# Substitutions in a nanobody designed against a DUF1036 domain-containing protein

The target is a DUF1036 domain-containing protein from Nonomuraea fuscirosea.

Target sequence: MTLWLANRTSSRVAAAITFADRSLCGGEGGDYHVRGWWNIDPGVRIQVDSRDLADVGRFWYSHGHSVTGETAPSGFQYACPPQRFDRCWLIWSSDGIPRFFKEHVVTGDDLTIDFTQAG

Starting nanobody (VHH), numbered sequentially along the chain: QVQLQESGGGLVQPGGSLRLSCTASESISYFDYVGWYRQISGKERELVARIFIGNGRTDYSDSVKGRFTITRDNTKNTVYLQMNSLKRGDTAVYYCNAFWFSDDRMRNIWGQGTQVTVSS

Backbone model:
């Protein structure tokens, strides 16, 4: 009933996740929460959300990068700070590094997002 | 499908000016924002400026603040980027992007890009 991030690459991945959160990010925040960083060693998977994903929202967005580049260098862009962050999608800061977020559609209670080599 | 048409790119000397236009094939009123991004050779595409269609709020990158101005004309479905005091470091392909939410889903479209070259 949870969200898992799995590093299927040979390098450490820094990951960020975007998900619906109208209570914290309503109005000018765009109803979406964006959070990073989870640092995931090669071959490891971690649980990043224990909620029933259907209760949160149907659309989740993920970013991952390593020393070799972004795992999915297309999609929706957010300027991510280099340090740990917790922000709303439409609230942007000029100090961020542009990073791509890939869409995931939730069809059940669980989702595993696999980070693979940049294509 | 809505499409974006960019124009106004070209070659200009340092200190010069250009005005980019981004025209949508239909009303822009449902977009959350329209923005200009650029891709400097060898780097990732980055936001330069965006304008929120509903309330006119603007965001600018630090590298262009004070030199570039983004504006909109809703009656022409067009967003403009006025680029003044151009520098060699502004050389890039400039892309128009429109972003909105539909059914709690993120949506966007990109234009084809227009080259801006600042060279003497």
């Amino acid at each position: 009933m949870t969200l898992w991030l799995a590093n299927r690459t040979s390098s450490r991945v820094a990951a960020a996740i975007t998900f619906a959160d109208r209570s914290l990010c309503g109005g000018e925040g765009g109803d979406y929460h964006v959070r990073g960083w989870w640092n995931i060693d090669p071959g490891v998977r971690i649980q990043v959300d224990s909620r029933d994903l259907a209760d949160v929202g149907r659309f989740w967005y993920s970013h991952g990068h390593s020393v070799t580049g972004e795992t999915a260098p297309s999609g929706f862009q957010y300027a991510c700070p280099p340090q740990r962050f917790d922000r709303c999608w439409l609230i942007w800061s000029s100090d961020g590094i542009p990073r791509f977020f890939k869409e995931h559609v939730v069809t059940g209670d669980d989702l595993t997002i696999d980070f693979t080599q940049a294509g | 499908q809505v499409q974006l048409q960019e124009s106004g790119g070209g070659l200009v000397q340092p200190g010069g000016s250009l005005r980019l236009s981004c025209t949508a094939s239909e009303s822009i009123s449902y977009f959350d924002y329209v923005g200009w991004y650029r891709q400097i050779s060898g780097k990732e595409r980055e936001l330069v400026a965006r304008i929120f269609i509903g309330n006119g709020r603007t965001d600018y990158s630090d590298s262009v603040k004070g030199r570039f101005t983004i504006t909109r004309d809703n009656t022409k479905n067009t967003v403009y980027l006025q680029m003044n005091s151009l520098k060699r470091g502004d050389t890039a392909v400039y892309y128009c992007n429109a972003f909105w939410f539909s059914d709690d889903r993120m949506r966007n479209i990109w234009g084809q890009g227009t080259q801006v070259t600042v060279s003497s």

All structures and outcomes described here are computed predictions, and none has been verified by measurement.

## 1. Asp59Glu

The starting design is the first template. Its Asp59, in CDR2, rests against target Trp92, and glutamate lengthens that side chain by one carbon. Predicted binding to the target is reduced after Asp59Glu.

Glu59 still meets Trp92, while binder Phe101 loses contact with target Leu90. Since the charge is unchanged, the extra length or flexibility is the likely cost.

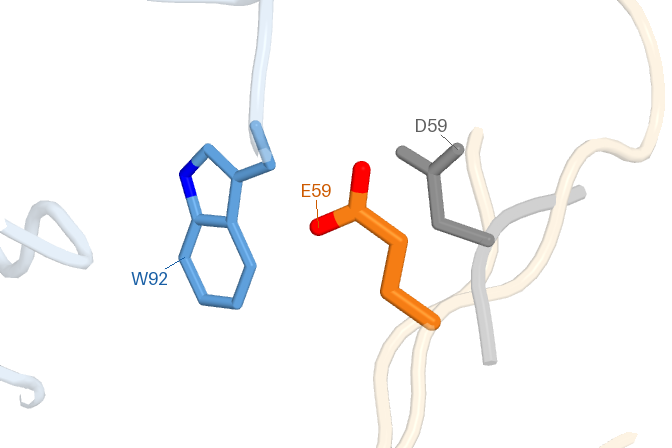
Asp59Glu is shown with the old side chain in gray, the new one in orange and target Trp92 in blue. Here and below, any dashes link polar atoms that lie close in one sampled model; some don't hold up in repeat predictions, and the text doesn't count them.

## 2. Arg50Gln

Binder Arg50, in CDR2, donates a hydrogen bond to the backbone of target Leu90. With Arg50Gln, the binder's predicted affinity falls.

The shorter, neutral glutamine loses that bond and only grazes target Trp92. Also lost are the backbone hydrogen bond from binder Arg45 to target Gln77 and the contact of binder Phe99 with Leu90. Arginine's reach probably helps seat the surrounding interface.

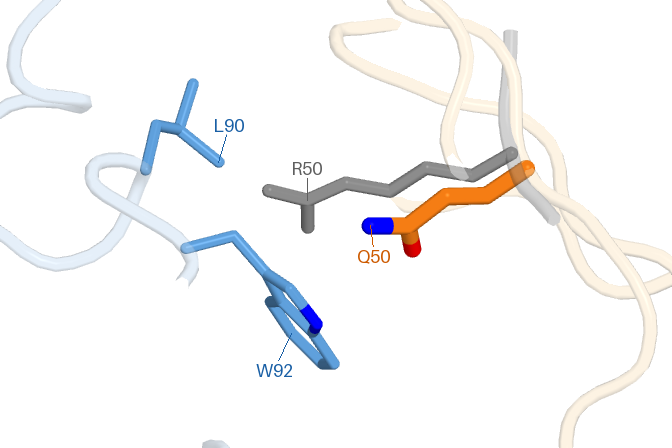
Arg50Gln is shown with target Leu90 and Trp92.

## 3. Arg105Asn

Binder Arg105, in CDR3, lies against target Phe59 and Glu103 and forms a salt bridge with the latter. The Arg105Asn variant is expected to be far less able to bind the target.

No reliable binding pose emerges, so its contacts cannot be described. Asparagine is short and uncharged, and presumably gives up both the salt bridge and much of the packing.

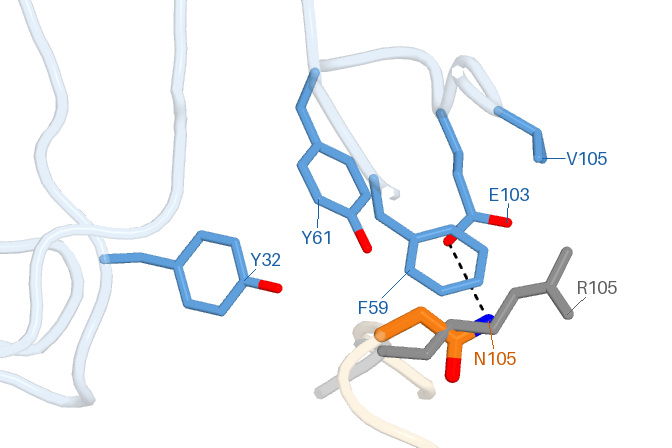
Arg105Asn is shown with target Tyr32, Phe59, Tyr61, Glu103 and Val105.

## 4. Phe52Tyr

Binder Phe52, in CDR2, packs against target Leu90, and tyrosine adds a hydroxyl to its ring. Modelled binding is greatly reduced after Phe52Tyr.

The variant cannot be placed on the target with confidence. One possible explanation is that the hydroxyl finds neither room nor a polar partner when the ring sits against the leucine.

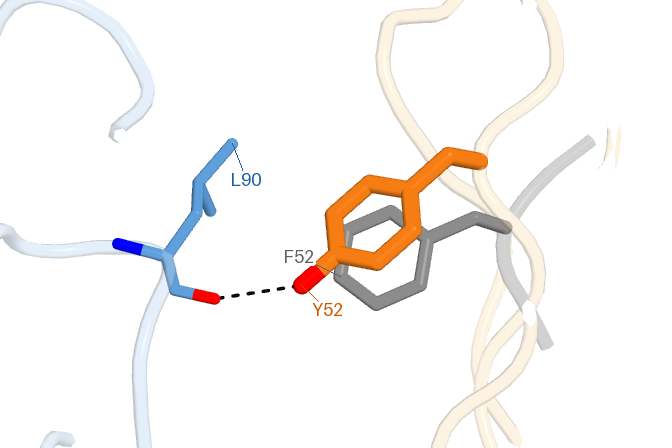
Phe52Tyr is shown beside target Leu90.

## 5. Phe99Leu

Binder Phe99, in CDR3, touches a hydrophobic cluster formed by target Phe76, Trp89 and Leu90. With Phe99Leu, the computed affinity falls sharply.

The arrangement of the complex becomes uncertain. Leucine is still hydrophobic, which suggests that the cluster also needs the size and flat shape of the phenyl ring.

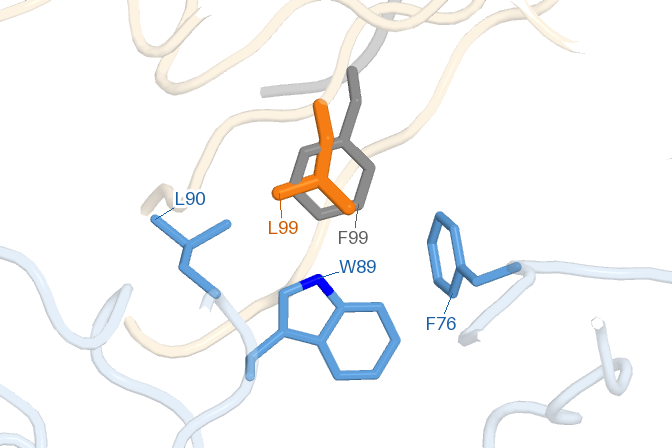
Phe99Leu is shown with target Phe76, Trp89 and Leu90.

## 6. Phe99Tyr

This substitution adds a hydroxyl to the same binder ring, which contacts target Phe76, Trp89 and Leu90. Phe99Tyr is predicted to leave the nanobody much less able to bind.

Again there is no dependable pose. The hydroxyl may crowd the cluster or be costly to bury there. Together with the leucine result, this points to a close fit that requires both the right shape and a nonpolar surface.

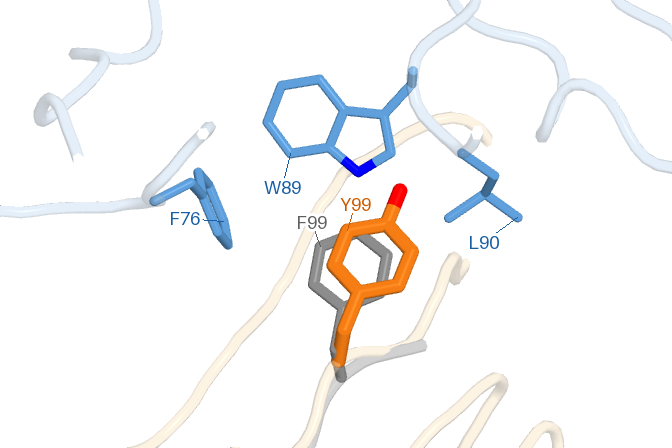
Phe99Tyr is shown with target Phe76, Trp89 and Leu90.

## 7. Phe101Ile

Binder Phe101, in CDR3, contacts target Gly30, Tyr32 and Leu90. Predicted binding improves after Phe101Ile, and this variant becomes the template.

Ile101 keeps only the contact with target Tyr32 in this model, while binder Asn55 gains a hydrogen bond to target Glu28. The smaller, branched side chain may let neighbouring loops settle more favorably, outweighing the packing it gives up.

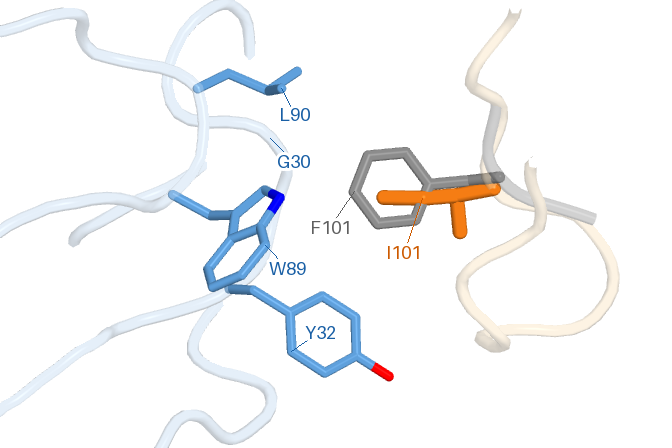
Phe101Ile is shown with target Gly30, Tyr32, Trp89 and Leu90.

## 8. Asp59Met

On the Ile101 template, a longer, nonpolar methionine replaces binder Asp59, which touches target Trp92. With Asp59Met, the modelled affinity falls.

Met59 retains the Trp92 contact, but binder Arg50 and Arg57 both lose their hydrogen bonds to the backbone of target Leu90. Aspartate may help position these arginines. Because glutamate also fares worse, negative charge alone seems insufficient, and the short side chain probably matters.

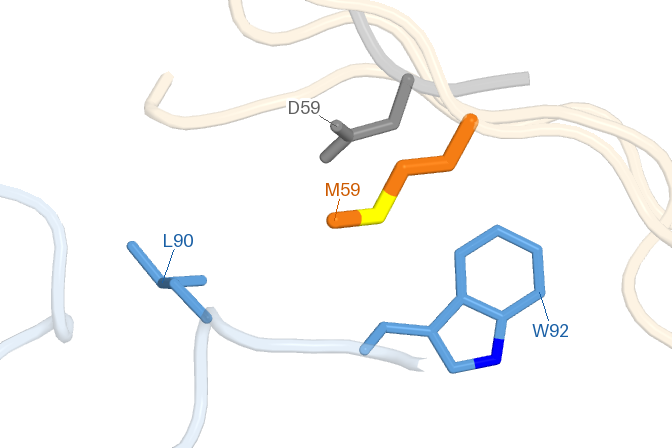
Asp59Met is shown with target Leu90 and Trp92.

## 9. Arg105Phe

An aromatic ring replaces binder Arg105, which packs against target Phe59 and pairs with target Glu103. The Arg105Phe variant is expected to bind far less well than the template.

Its position on the target is unresolved. Phenylalanine could in principle pack against Phe59, but like asparagine it cannot form a salt bridge. The two results suggest that the positive charge is important here.

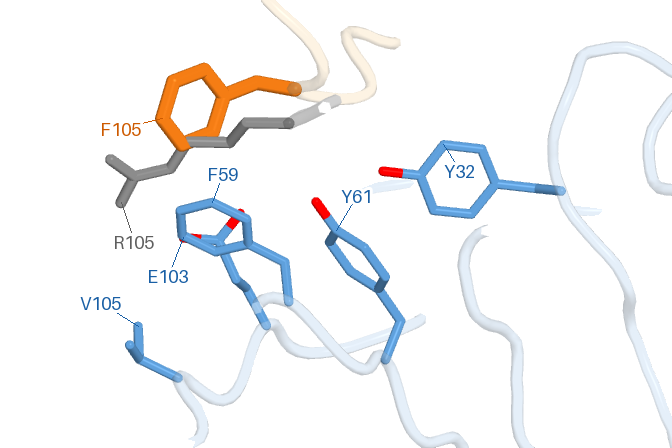
Arg105Phe is shown with target Tyr32, Phe59, Tyr61, Glu103 and Val105.

## 10. Phe52His

Histidine puts a smaller, more polar ring where binder Phe52 meets target Leu90. Computed binding is reduced after Phe52His.

His52 makes no consistent contact with the target. As with tyrosine, the likely explanation is that a ring bearing polar groups suits the leucine surface less well than a plain phenyl ring does.

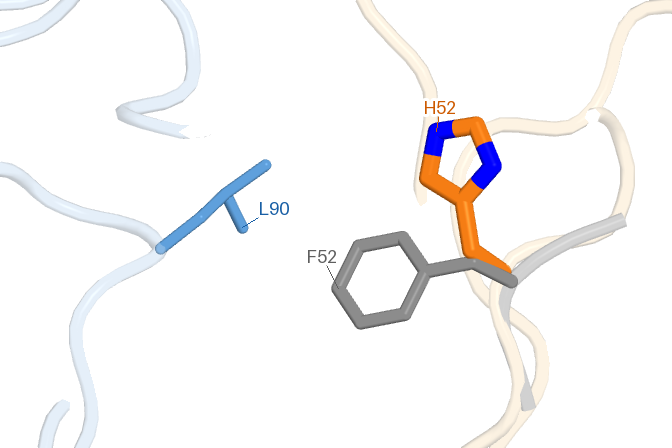
Phe52His is shown beside target Leu90.

## 11. Phe99Leu with Ile101

Leucine again replaces binder Phe99 against target Phe76, Trp89 and Leu90, this time in the template carrying Ile101. With Phe99Leu, the predicted affinity falls steeply.

As before, no trustworthy pose is found. The nearby isoleucine does not appear to relax the need for a phenyl ring at this position.

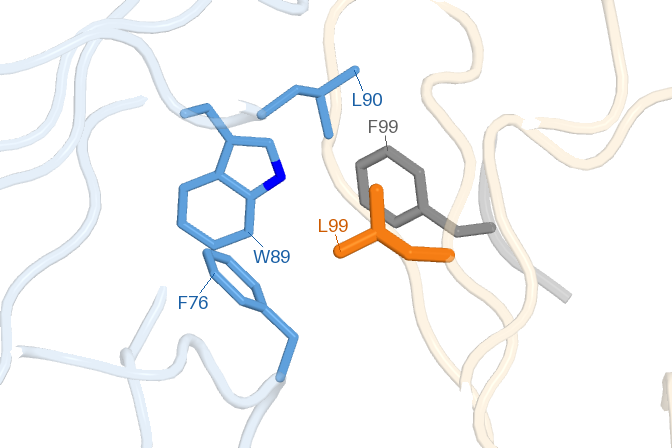
Phe99Leu on the Ile101 template is shown with target Phe76, Trp89 and Leu90.

## 12. Arg50Asp

Aspartate shortens binder residue 50 and reverses its charge, where arginine hydrogen-bonds to the backbone of target Leu90. Arg50Asp is predicted to leave the nanobody less able to bind.

Asp50 instead packs against target Trp92, and binder Asp32 gains contact with Leu90. Polar links are lost between binder Arg45 and target Gln77, binder Arg57 and target Glu28, and binder Asp62 and target Ser94. The new packing apparently cannot compensate for this wider disruption.

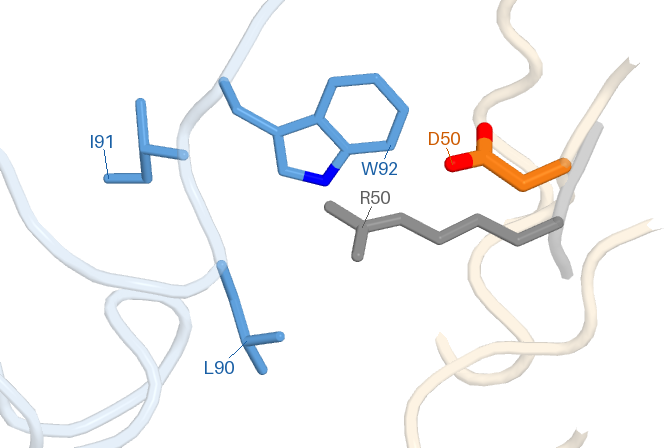
Arg50Asp is shown with target Leu90, Ile91 and Trp92.

## 13. Arg50Ser

A small, neutral serine replaces binder Arg50, the hydrogen-bond donor to the backbone of target Leu90. Modelled binding is reduced after Arg50Ser.

Ser50 only brushes target Trp92. Elsewhere the changes match those with aspartate: binder Asp32 reaches Leu90, and the same links to target Gln77, Glu28 and Ser94 disappear. This resemblance implicates the loss of arginine more than the introduction of a negative charge.

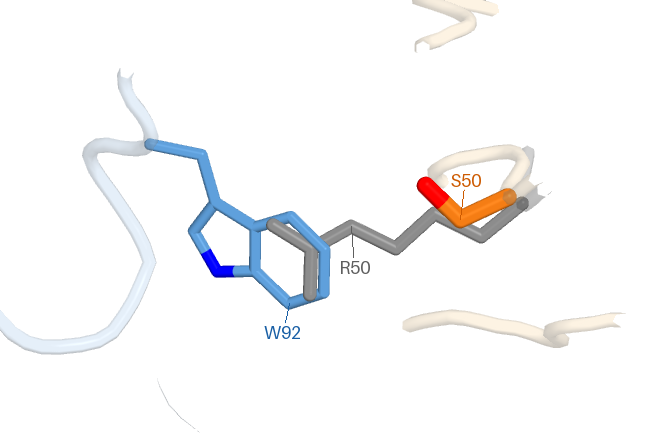
Arg50Ser is shown near target Trp92, with the template superimposed on the variant's pose.

## 14. Arg50Tyr

Tyrosine brings a bulky ring and a hydroxyl to the site from which binder Arg50 bonds to the backbone of target Leu90. With Arg50Tyr, the computed affinity falls.

Binder Tyr50 and Tyr33 now both lie against target Trp92, while binder Asp59 loses that contact. The hydrogen bond to Leu90 is gone, as are those from binder Arg57 to Leu90 and binder Arg45 to target Gln77. Bulk seems unable to replace arginine's long-reaching hydrogen bond.

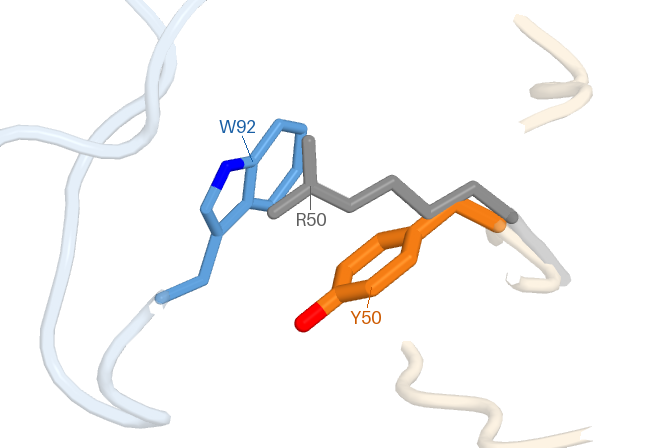
Arg50Tyr is shown near target Trp92, with the template superimposed on the variant's pose.

## 15. Asp32Asn

Binder Asp32, in CDR1, has no stable contact with the target, and asparagine removes its charge while keeping its size. The Asp32Asn variant is expected to be better able to bind. It becomes the template, carrying Asn32 and Ile101.

Asn32 packs against target Leu90, with no other contact changes. A neutral amide is probably easier than a strongly hydrated carboxylate to place beside this hydrophobic side chain.

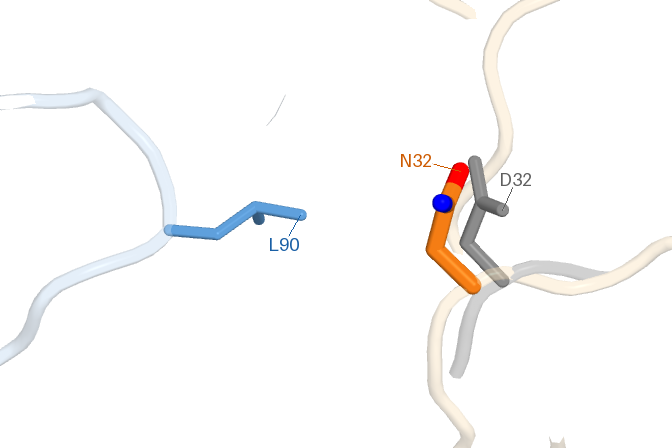
Asp32Asn is shown beside target Leu90.

## 16. Asn108Gln

Binder Asn108, in CDR3, rests on target Phe76, and glutamine extends its amide by one carbon. Predicted binding improves after Asn108Gln, which joins the two earlier substitutions in the template.

Gln108 keeps the Phe76 contact and adds a hydrogen bond to the backbone of target Gly75. The extra length likely brings the amide within reach of that partner.

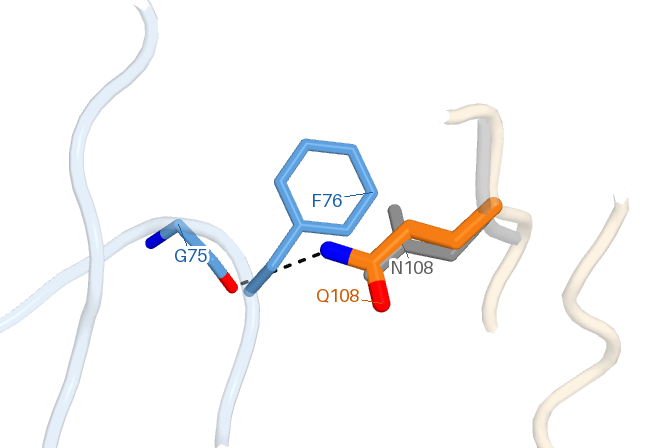
Asn108Gln is shown with target Gly75 and Phe76.

## 17. Phe52Tyr with Asn32, Ile101 and Gln108

In the updated template, tyrosine again replaces binder Phe52, which still lies against target Leu90. With Phe52Tyr, the modelled affinity falls sharply.

Tyr52 makes only glancing contact with target Leu90 and Trp92. Hydrogen bonds from binder Arg45, Arg50 and Asn55 to target Gln77, Leu90 and Glu28, respectively, are lost. This supports the idea that the hydroxyl cannot be accommodated without shifting the binder.

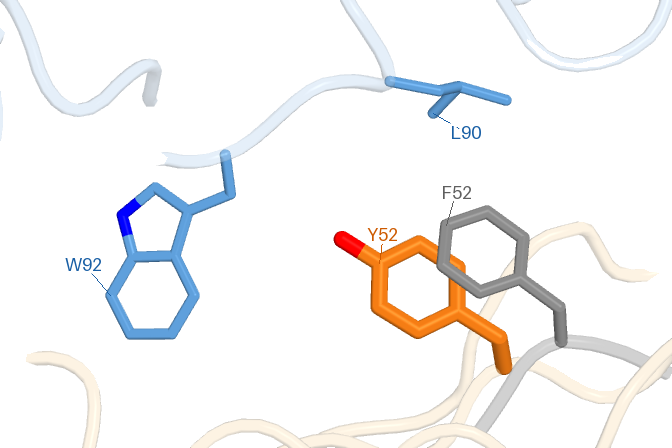
Phe52Tyr is shown with target Leu90 and Trp92.

## 18. Met106Gln

Binder Met106, in CDR3, sits among target Tyr32, Tyr61, Phe76 and Trp89 and makes a backbone hydrogen bond to Tyr61. Met106Gln is predicted to leave the nanobody far less able to bind, and the template is retained.

Gln106 keeps all these contacts, and binder Asp62 gains packing against target Ser94, so the contacts do not explain the result. A plausible cause is the cost of burying a polar amide in an aromatic pocket that suits methionine's thioether.

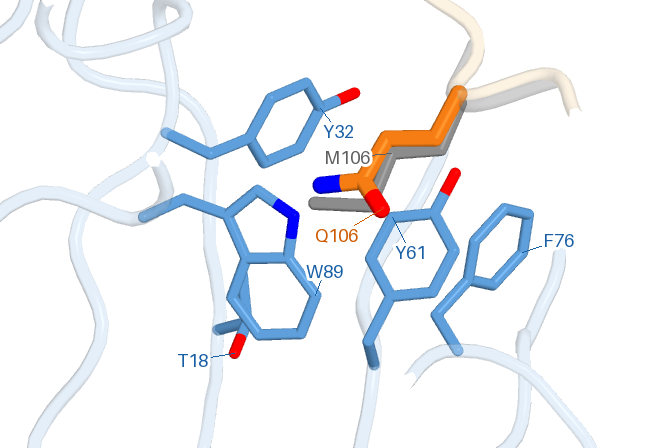
Met106Gln is shown with target Thr18, Tyr32, Tyr61, Phe76 and Trp89.

## The final design

The best design carries Asp32Asn, Phe101Ile and Asn108Gln. It is predicted to bind far better than the starting nanobody, and its interface is modelled with confidence.

Final sequence: QVQLQESGGGLVQPGGSLRLSCTASESISYFNYVGWYRQISGKERELVARIFIGNGRTDYSDSVKGRFTITRDNTKNTVYLQMNSLKRGDTAVYYCNAFWISDDRMRQIWGQGTQVTVSS

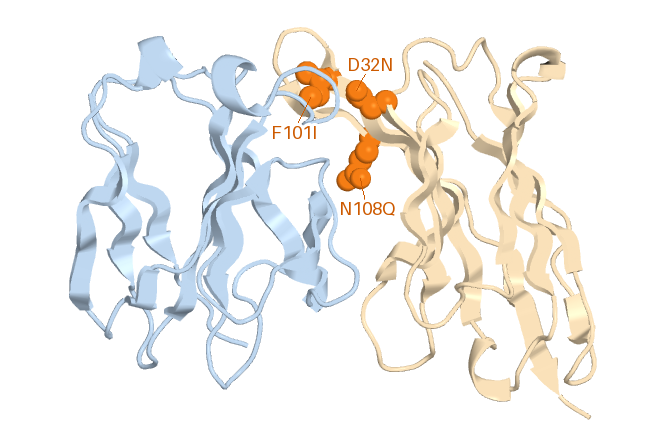
The final complex is shown with the target in pale blue, the binder in pale orange and the side chains that differ from the start as orange spheres.

## What the predictions favor against this target

The predictions favor closely fitted nonpolar side chains at the core of the interface. Binder Phe99 covers target Phe76, Trp89 and Leu90, binder Met106 occupies the adjoining aromatic pocket, and binder Phe52 rests on target Leu90. Replacements that look conservative are best avoided here: tyrosine at 52 or 99, leucine at 99 and glutamine at 106 all carry large predicted penalties, and histidine at 52 a lesser one.

Around this core, the models prefer arginine at binder position 105, paired with target Glu103, and at position 50, reaching the backbone of target Leu90. Every replacement tried at 50 also breaks the bond between binder framework residue Arg45 and target Gln77, and new packing against target Trp92 does not make up the loss. At binder position 59, the short aspartate is preferred to glutamate or methionine.

The predicted gains come from modest adjustments to the binder that preserve these anchors: a neutral amide at 32 beside target Leu90, a smaller hydrophobic side chain at 101 against target Gly30 and Tyr32, and an amide at 108 long enough to reach the backbone of target Gly75.